The target is large ribosomal subunit protein bL25 from Gloeothece citriformis.

Target sequence: MQVTIECQKRPEGSKPNTLRRQGLIPAALYGHKGTESISLIIKEKDAQLLLKKASVNNTLVDVNIPDVPWSGKALIREVQTHPWKRFVYHLSFFSVAAHGKIDVVVPLNLVGESSGVKQGGIIEQVITEISVQCLPESIPETIEIDISPLKIGDSISVGDLQLSEGVTYLDDPTQTILTVMAPKKGSATEEETAEASA

Starting minibinder sequence: GEPDITPERQPYLLDAIKDLVDILEDDEEDASPDARRLHRLLRRIVAAEEPEAYARVLRALERHERRLDPGSPRGRFARELIRVVRFQVRRLAQ

In silico complex, binder last:
């Protein structure tokens, strides 16, 4: 899927509340030239549309900055949101053009139905995404985990994942992703069984 | 898994914190006690210039984070701030 965004250079000294009232969001692009960054502004409407189409850290975005000029492919590296109002107040892009393998974050997708869950077990998933290294053209959209063979008491760790060729995990391989837990002990409520009622 | 902070990533993370401080000034009168505390910590991050000042803010952030629900938006935000400040302490010690 082709996703594009047009940005402009951020005016020096501009205040973020003033920009926000004008419908603009501050942003940055880095990774294009060593430790240099380009300070940007983006129309809030364009940023909202971008975030509907692109996933952070795994969708290549064509970024165009006419007034530098600069254009190239980048990942959305940060979506920084207000801690309790939840609006986006800053975006950052990581250019991929000057790099070989890159670090990305890929969501885990559970597929199938666990044998343990069929017997009343509960999936406890601790990790929902992992960091991997791959070439930009090889970024996986998701990593599927088949939970069908998992019984109560079974678990899957990062090292157990089967990754596509050219994709390597960066997280600790011994970290547990999920466990099929035994059902919680029966409650003391009348919902238990009629026979258990006094 | 969040990717590690790098020397390329750190400067704009600090710049984003400066932007957030300005944004939060509009919200201050309506903010909860926890939100006001977080805002004060953010202002301290922006004002810090020396490694020791960052280290003091880091300790205050860690105390604040322990009081928050780990799964809450504010808890997750506090953990990310700790990562940013910890990196800054290490960077300035070099």
């Amino acid at each position: 899927m082709q996703v594009t965004i047009e940005c402009q250079k951020r005016p020096e000294g501009s205040k973020p509340n003033t920009l926000r009232r004008q419908g603009l969001i501050p942003a940055a692009l880095y990774g294009h030239k060593g430790t240099e960054s380009i300070s940007l502004i983006i129309k809030e409407k364009d940023a909202q549309l971008l975030l509907k189409k692109a996933s952070v850290n795994n969708t290549l975005v064509d970024v165009n900055i006419p007034d530098v000029p600069w254009s190239g492919k980048a990942l959305i590296r940060e979506v920084q949101t207000h801690p309790w109002k939840r609006f986006v107040y800053h975006l950052s892009f990581f250019s991929v053009a000057a790099h070989g393998k890159i670090d990305v974050v890929v969501p885990l997708n559970l597929v199938g139905e666990s044998s343990g869950v069929k017997q009343g077990g509960i999936i406890e998933q601790v990790i929902t995404e992992i960091s991997v290294q791959c070439l930009p053209e090889s970024i996986p959209e998701t990593i599927e985990i088949d939970i069908s063979p998992l019984k109560i008491g079974d678990s899957i760790s990062v090292g157990d994942l089967q990754l596509s060729e050219g994709v390597t995990y960066l997280d600790d391989p011994t970290q547990t992703i999920l466990t099929v837990m035994a059902p919680k002990k029966g409650s003391a409520t009348e919902e238990e069984t009629a026979e258990a009622s006094a | 898994g969040e990717p590690d902070i790098t020397p390329e990533r750190q400067p704009y993370l600090l710049d984003a914190i400066k932007d957030l401080v300005d944004i939060l000034e509009d919200d201050e009168e309506d903010a909860s006690p926890d939100a006001r505390r977080l805002h004060r910590l953010l202002r301290r991050i922006v004002a810090a210039e020396e490694p020791e000042a960052y280290a003091r803010v880091l300790r205050a952030l860690e105390r604040h984070e322990r009081r928050l629900d780990p799964g809450s938006p504010r808890g997750r935000f506090a953990r990310e701030l700790i990562r940013v400040v910890r990196f800054q302490v290490r960077r300035l010690a070099q």

All structures and binding outcomes here are computed predictions, with no measurements behind them.

Round 1 makes two substitutions in the binder's first helix, Arg9Lys and Ala16Gln. Arg9 rests on target Tyr30 and forms a salt bridge with target Glu78, while Ala16 sits against target His90. In this variant, predicted recognition of the target is poorer, so the starting design remains the current lead. Lys9 keeps the salt bridge, and Gln16 adds hydrogen bonds to target Gln80 and Ser92. Those bonds may not repay the cost of stripping water from an amide, though either substitution could be responsible.

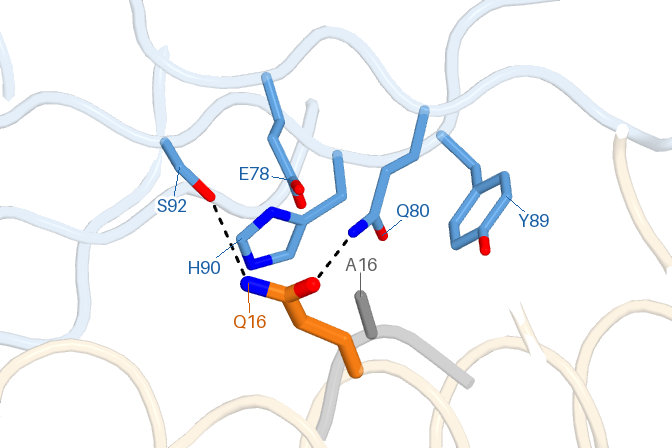
Ala16Gln near target Gln80, His90 and Ser92, with the old side chain gray, the new one orange and target residues blue. Only one of the repeated predictions is pictured each time, with dashes for its possible hydrogen bonds; the description keeps to bonds found in a majority of the models.

Round 2 pairs Pro3Arg, in the binder's opening loop, with Asp27Glu in helix 1. Pro3 touches target Val105; Asp27 hydrogen-bonds to target His82 and pairs with target Lys85. What these substitutions do to modelled binding is strengthen it, and both are carried forward. Arg3 only grazes target Asp171, while Glu27 keeps both polar links and also lies against the His82 ring. Its extra methylene may allow a more comfortable reach, but the pair shares the credit.

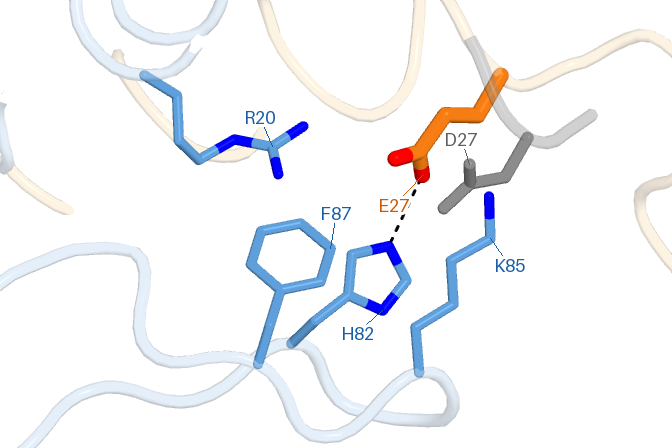
Asp27Glu beside target His82 and Lys85.

Round 3 tries Ile45Leu in helix 2 and Arg74Tyr in helix 4. Ile45 has no lasting target contact, and Arg74 leans on target Trp84. Against the current lead, the variant roughly ties on predicted affinity and is set aside. Tyr74 still meets the tryptophan, but the binder shifts: its Pro7 reaches target Arg77 and Phe94 as its Arg9 leaves target Tyr30 and Glu78. These gains and losses may cancel.

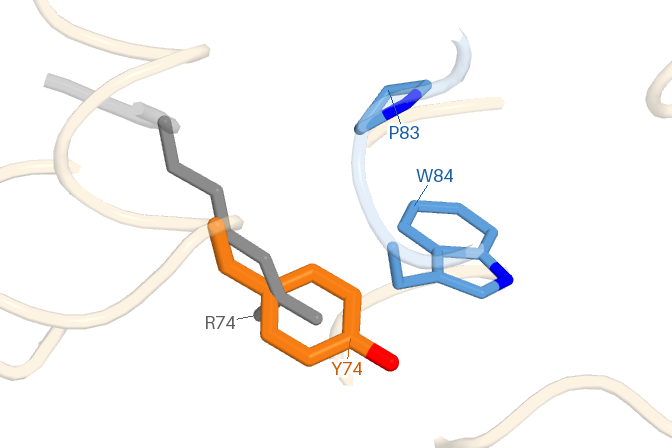
Arg74Tyr with target Pro83 and Trp84.

Round 4 places Leu13His and Asp19Tyr in helix 1. Leu13 brushes target Glu78 and Gln80, while Asp19 bridges to target Arg10 and touches target Pro16. Computed affinity after these substitutions stands far below that of the current lead. His13 hydrogen-bonds to target Glu78 and Tyr19 to target Arg10, but the salt bridges from binder positions 9 and 19 disappear. Neutral hydrogen bonds may be poor replacements for those charge pairs.

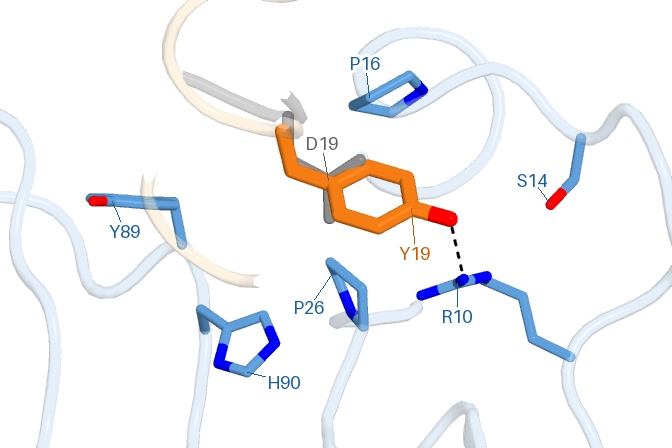
Asp19Tyr near target Arg10 and Pro16.

Round 5 brings Asp22Tyr and Leu24Gln to the same helix. Asp22 touches target Pro16, and Leu24 lies against target His82 and Trp84. The variant is predicted to bind far less strongly. No reliable bound arrangement emerges, so there are no new contacts to interpret. A polar amide may suit the tryptophan less than leucine does, or the tyrosine may be too bulky.

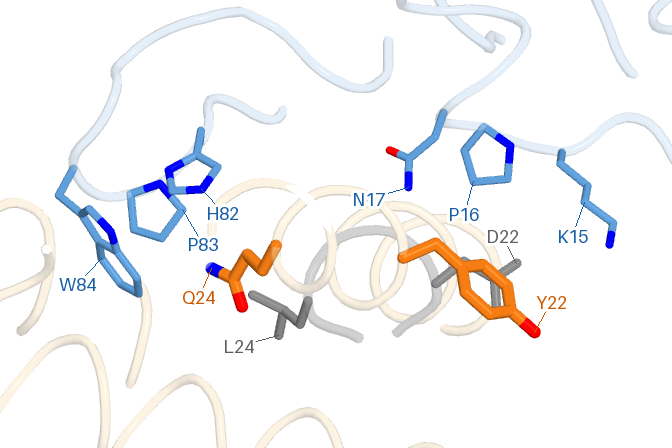
Leu24Gln and Asp22Tyr with target Pro16, His82 and Trp84.

Round 6 combines Asp4Pro with Arg74Tyr. Asp4, in the opening loop, makes no steady contact, and Arg74 rests on target Trp84. In this variant, predicted recognition is better, and it becomes the current lead. Tyr74 stays on the tryptophan and Pro4 stays off the target, but binder Arg3 now bonds to the backbone of target Arg77 and pairs with target Glu78. Since Arg74Tyr only tied alongside Ile45Leu, proline stiffening the loop is a plausible explanation, though neither substitution is tested alone.

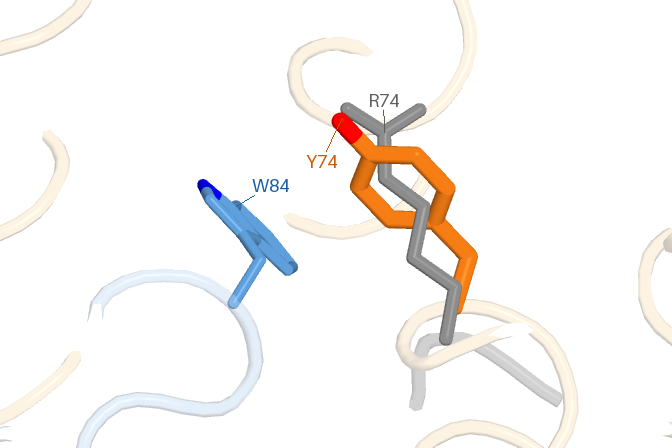
Arg74Tyr beside target Trp84, with the old binder laid onto the new pose.

Round 7 tests Tyr12Met in helix 1 and Phe77Ile in helix 4. Tyr12 touches target Tyr30 and Ser37 and bonds to the backbone of target Thr35; Phe77 covers target Pro83. What the pair does to predicted binding is leave it about as is, and neither is kept. Met12 and Ile77 preserve the packing, suggesting that nonpolar bulk can stand in for these rings and that the hydrogen bond is dispensable.

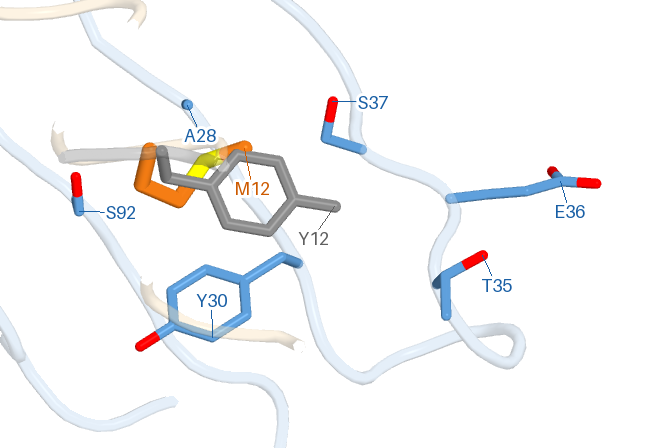
Tyr12Met near target Tyr30, Thr35 and Ser37.

Round 8 changes helix 1 neighbours with Asp22Met and Ile23His. Asp22 pairs with target Lys15 and touches target Pro16, while Ile23 nestles among target Pro16, Asn17 and Tyr89. Against the current lead, the variant loses heavily on computed affinity. Met22 cannot form the salt bridge, and His23 leaves the tyrosine while hydrogen-bonding to target Asn17 and Arg20. A polar ring may fit badly where a branched hydrocarbon sat, and the lost charge may add to the cost.

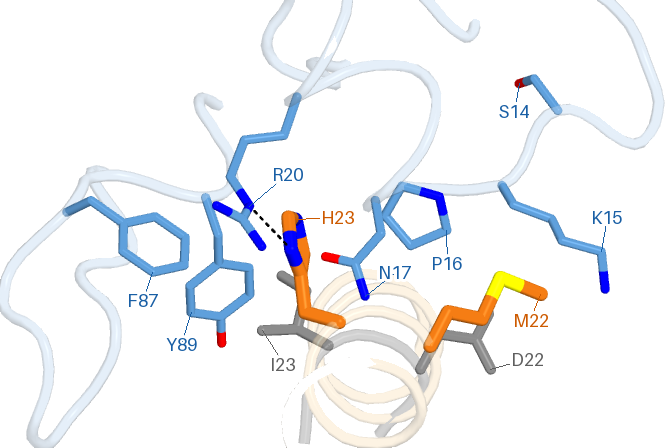
Ile23His and Asp22Met with target Lys15, Pro16, Asn17, Arg20 and Tyr89.

Round 9 makes Glu27Asp and, in helix 2, His39Arg. Glu27 engages target His82 and Lys85, whereas His39 has no stable partner on the target. Predicted affinity afterwards stands far below that of the current lead. Asp27 keeps the same contacts and Arg39 gains none, so the contacts do not explain the drop. Its direction agrees with round 2 in favouring glutamate, but Arg39 could also contribute.

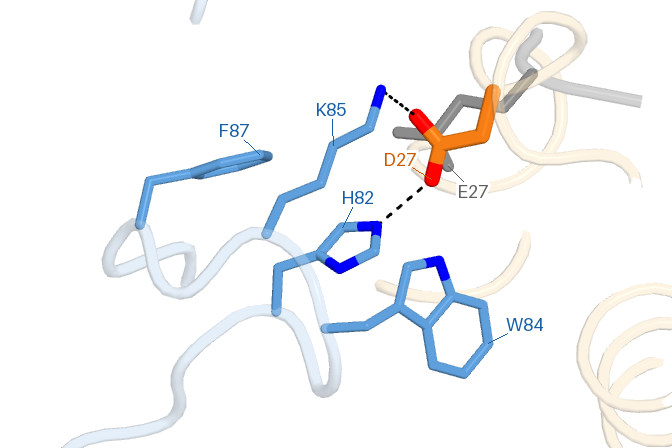
Glu27Asp beside target His82 and Lys85.

Round 10 introduces Glu8Val in the opening loop and Ala35Ile in helix 2. Glu8 skims target Tyr30, and Ala35 sits against target Trp84. The variant is expected to bind much less strongly. The binder moves, with Val8 settling on target Arg77, Phe94, Ile102 and Asp103, while binder Arg3 and Arg9 lose their bridges to target Glu78. Ile35 still touches the tryptophan. Either new side chain might draw the binder away from its charge pairs.

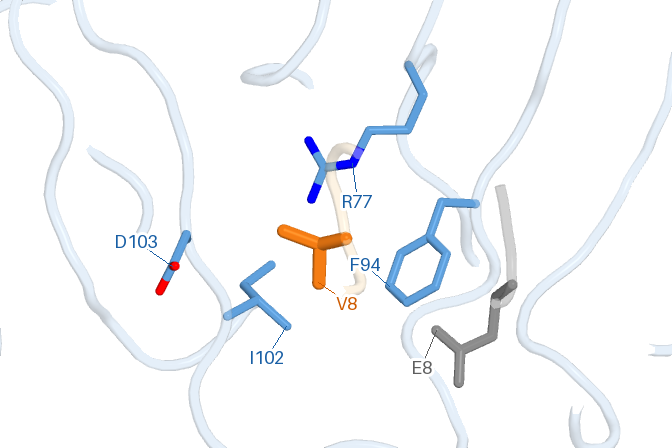
Glu8Val near target Arg77, Phe94, Ile102 and Asp103, with the old binder laid onto the new pose.

Round 11 enlarges two helix 1 residues through Ala16Tyr and Ile23Phe. Ala16 touches target Gln80 and His90, and Ile23 touches target Pro16, Asn17 and Tyr89. In this variant, modelled recognition is far poorer. Tyr16 trades target His90 for Tyr89, while Phe23 leaves target Pro16 and Tyr89 for Arg20, His82 and Phe87. The rings seem too large for the spaces the original residues occupy.

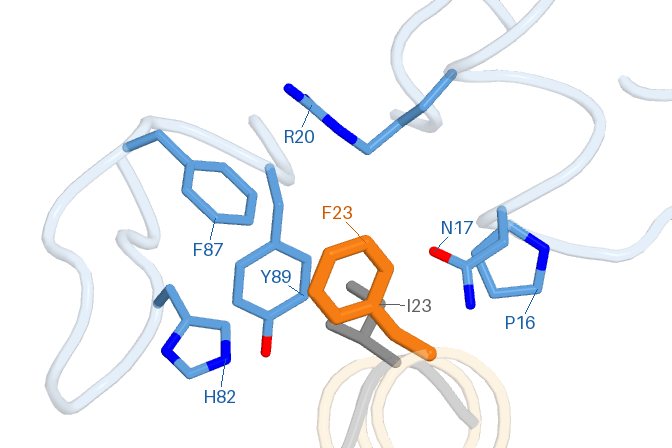
Ile23Phe among target Pro16, Asn17, Arg20, His82 and Phe87.

Round 12 joins Asp22Glu to Glu80Phe in helix 4. Asp22 contacts target Lys15 and Pro16; binder Glu80 has no steady target contact. The predicted effect is to leave binding about as it is, so the current lead stays. Glu22 keeps target Pro16 and bonds through its backbone to target Asn17, while Phe80 remains unengaged. The bridge to target Lys15 is lost, suggesting that it is not essential.

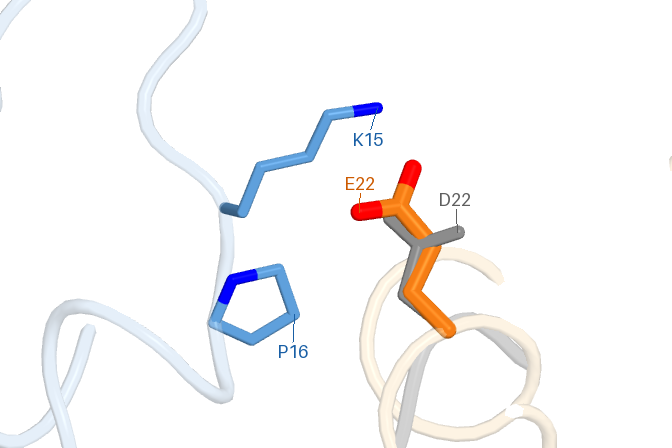
Asp22Glu beside target Lys15 and Pro16.

Round 13 tries Pro11Ala and Tyr12Arg early in helix 1. Pro11 makes no persistent contact, while Tyr12 meets target Tyr30, Thr35 and Ser37. Against the current lead, the variant about ties on modelled affinity and is not adopted. Arg12 retains only the packing on target Tyr30, where its long hydrocarbon stem may do the ring's job.

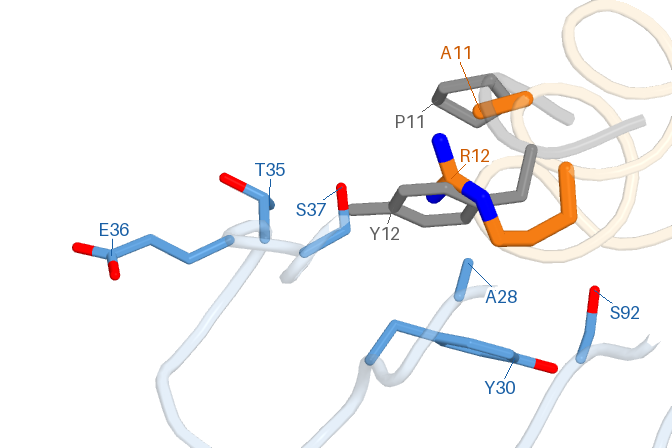
Tyr12Arg and Pro11Ala with target Tyr30, Thr35 and Ser37.

Round 14 puts Ala16His and Leu20Tyr in the middle of helix 1. Ala16 faces target Gln80 and His90, and Leu20 lies on target Pro83 and Tyr89. Expected affinity after these substitutions stands far below that of the current lead. Both positions keep their partners, and His16 adds a hydrogen bond to target Tyr89, but binder Arg3 loses its bond to target Arg77. Crowding is a reasonable inference, since every enlargement of Ala16 has accompanied a loss, albeit always with another substitution.

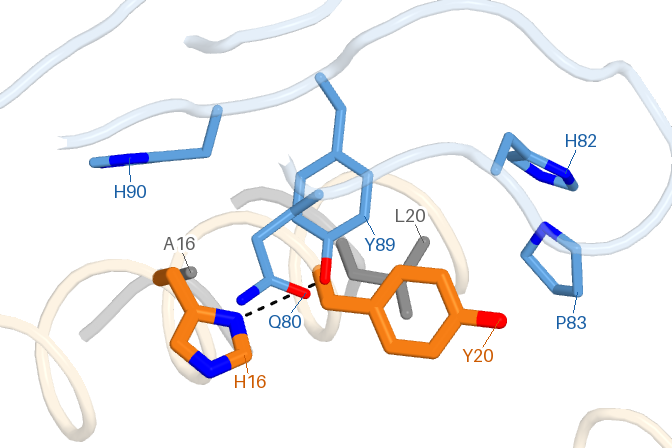
Ala16His and Leu20Tyr near target Gln80, Pro83, Tyr89 and His90.

Round 15 makes Tyr12Asn and Phe77Tyr. Tyr12 contacts target Tyr30, Thr35 and Ser37, and Phe77 rests on target Pro83. The variant is predicted to bind less strongly. Asn12 still touches target Tyr30 and bonds to target Ser92, and Tyr77 keeps the proline, but binder Arg3 leaves target Arg77 and Glu78. Short, polar asparagine may offer less packing surface than methionine or arginine, or the hydroxyl on Tyr77 may be costly to bury.

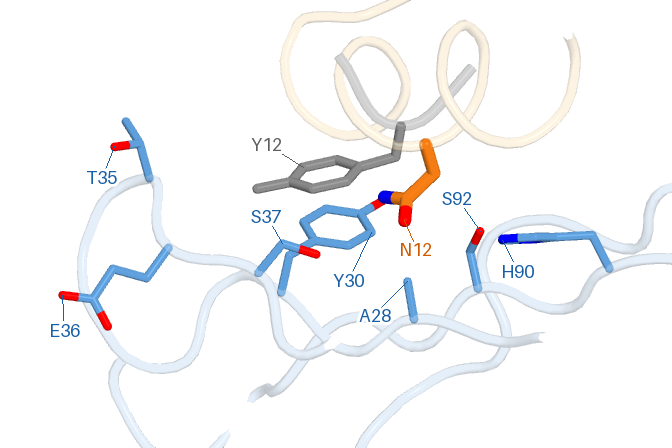
Tyr12Asn near target Tyr30 and Ser92.

Round 16 tests Ile17Phe and Asp30Glu, at helix 1 positions that lack steady target contacts. In this variant, computed recognition is better, and both substitutions enter the current lead. Phe17 lightly brushes target Gln80 and Tyr89, and Glu30 forms a salt bridge with target Lys85. The longer acid probably reaches a charge that aspartate could not, although the phenylalanine may help too.

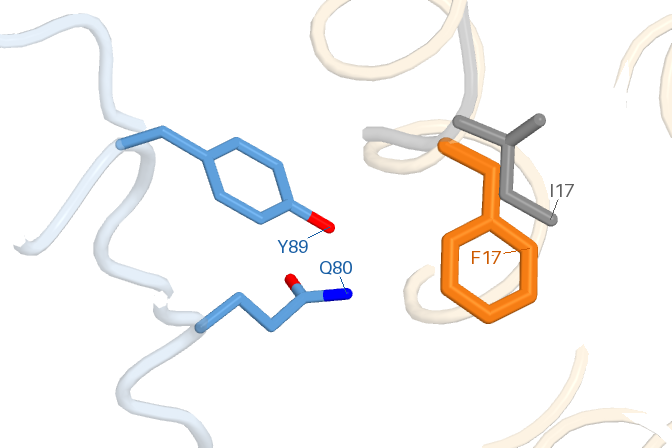
Ile17Phe with target Gln80 and Tyr89.

Round 17 replaces two acids through Asp22Asn and Glu27Leu. Asp22 pairs with target Lys15, while Glu27 bonds to target His82 and pairs with target Lys85. What this does to predicted binding is weaken it greatly. The binder has no dependable placement, leaving its contacts unknown. Leucine can make neither of the glutamate's polar links, and removing negative charge opposite target lysines is a likely cost.

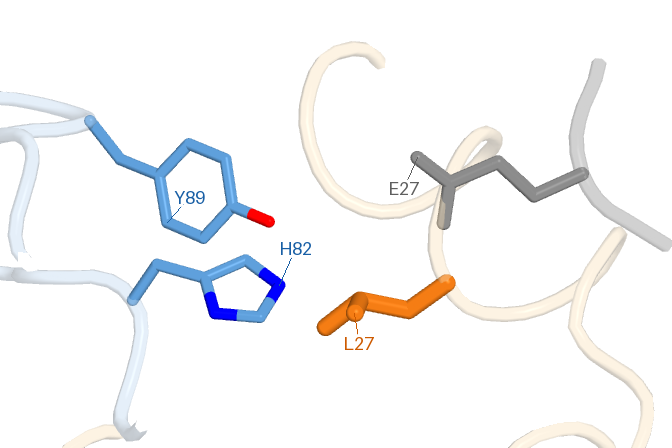
Glu27Leu with target His82 and Tyr89, the old binder laid onto the new pose.

Round 18 shortens two side chains with Leu20Gly and Glu27Ser. Leu20 covers target Pro83 and Tyr89, and Glu27 holds target His82 and Lys85. Against the current lead, the variant loses by a wide margin on predicted affinity. The binder shifts, Gly20 scarcely reaches the tyrosine, and Ser27 keeps the histidine bond but loses the salt bridge. Lost packing, lost charge and glycine's tendency to loosen helices could all contribute.

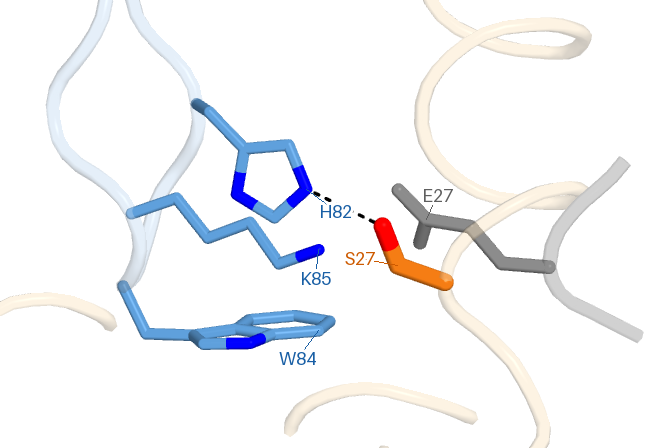
Glu27Ser near target His82, Trp84 and Lys85.

Round 19 places Pro73Met and Tyr74Met in helix 4, where both original residues touch target Trp84. Computed affinity afterwards stands about level with that of the current lead, which is retained. Both methionines lie against the tryptophan, suggesting that this contact accepts varied side chains and needs no aromatic partner.

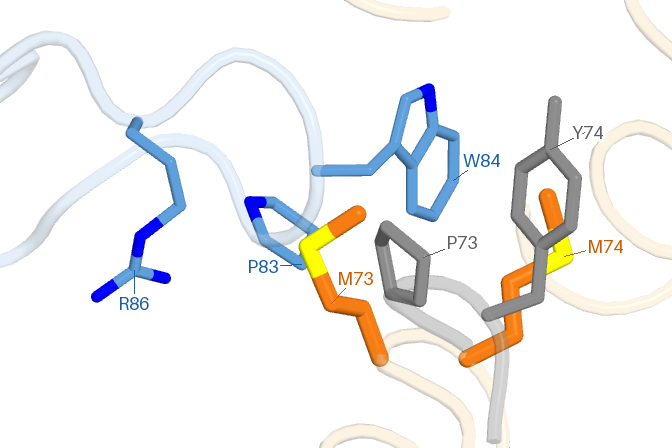
Pro73Met and Tyr74Met with target Pro83, Trp84 and Arg86.

The best design overall is the one from round 16, carrying Pro3Arg, Asp4Pro, Ile17Phe, Asp27Glu, Asp30Glu and Arg74Tyr. It is predicted to bind far better than the start, with a confidently modelled interface.

Final sequence: GERPITPERQPYLLDAFKDLVDILEDEEEEASPDARRLHRLLRRIVAAEEPEAYARVLRALERHERRLDPGSPYGRFARELIRVVRFQVRRLAQ

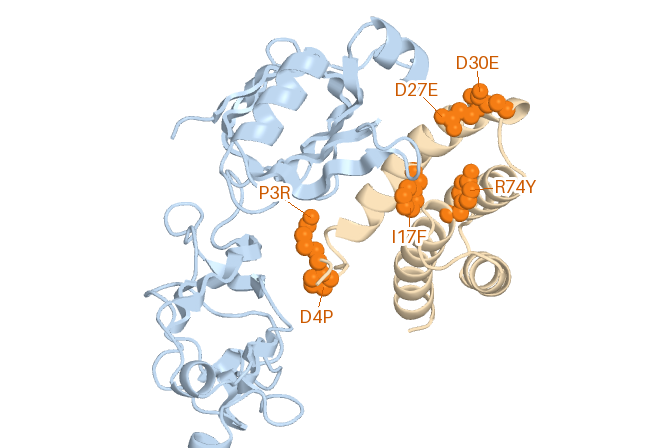
The whole final complex, with the target pale blue, the binder pale orange and side chains that differ from the start as orange spheres.

The predictions favour a binder whose first helix carries the interface, with a nonpolar centre flanked by charges. Because substitutions came in pairs, each positional preference is an inference. The centre favours small Ala16 against target His90, aliphatic Leu20 and Ile23 across target Pro83, Tyr89 and Pro16, and Leu24 on target Trp84. Acids suit the target's basic residues: binder Asp19 meets Arg10, Glu27 and Glu30 meet Lys85, and either acid serves at binder position 22. Near the binder's amino terminus, Arg3 and Arg9 pair with target Glu78, perhaps helped by Pro4.

Binder positions 12, 73, 74 and 77 appear more forgiving, provided they offer packing surface to target Tyr30, Trp84 and Pro83. The predictions argue against enlarging Ala16, putting rings at binder positions 19, 20 or 23, removing the Leu20 side chain, and shortening or neutralising Glu27, even when a variant gains hydrogen bonds in return.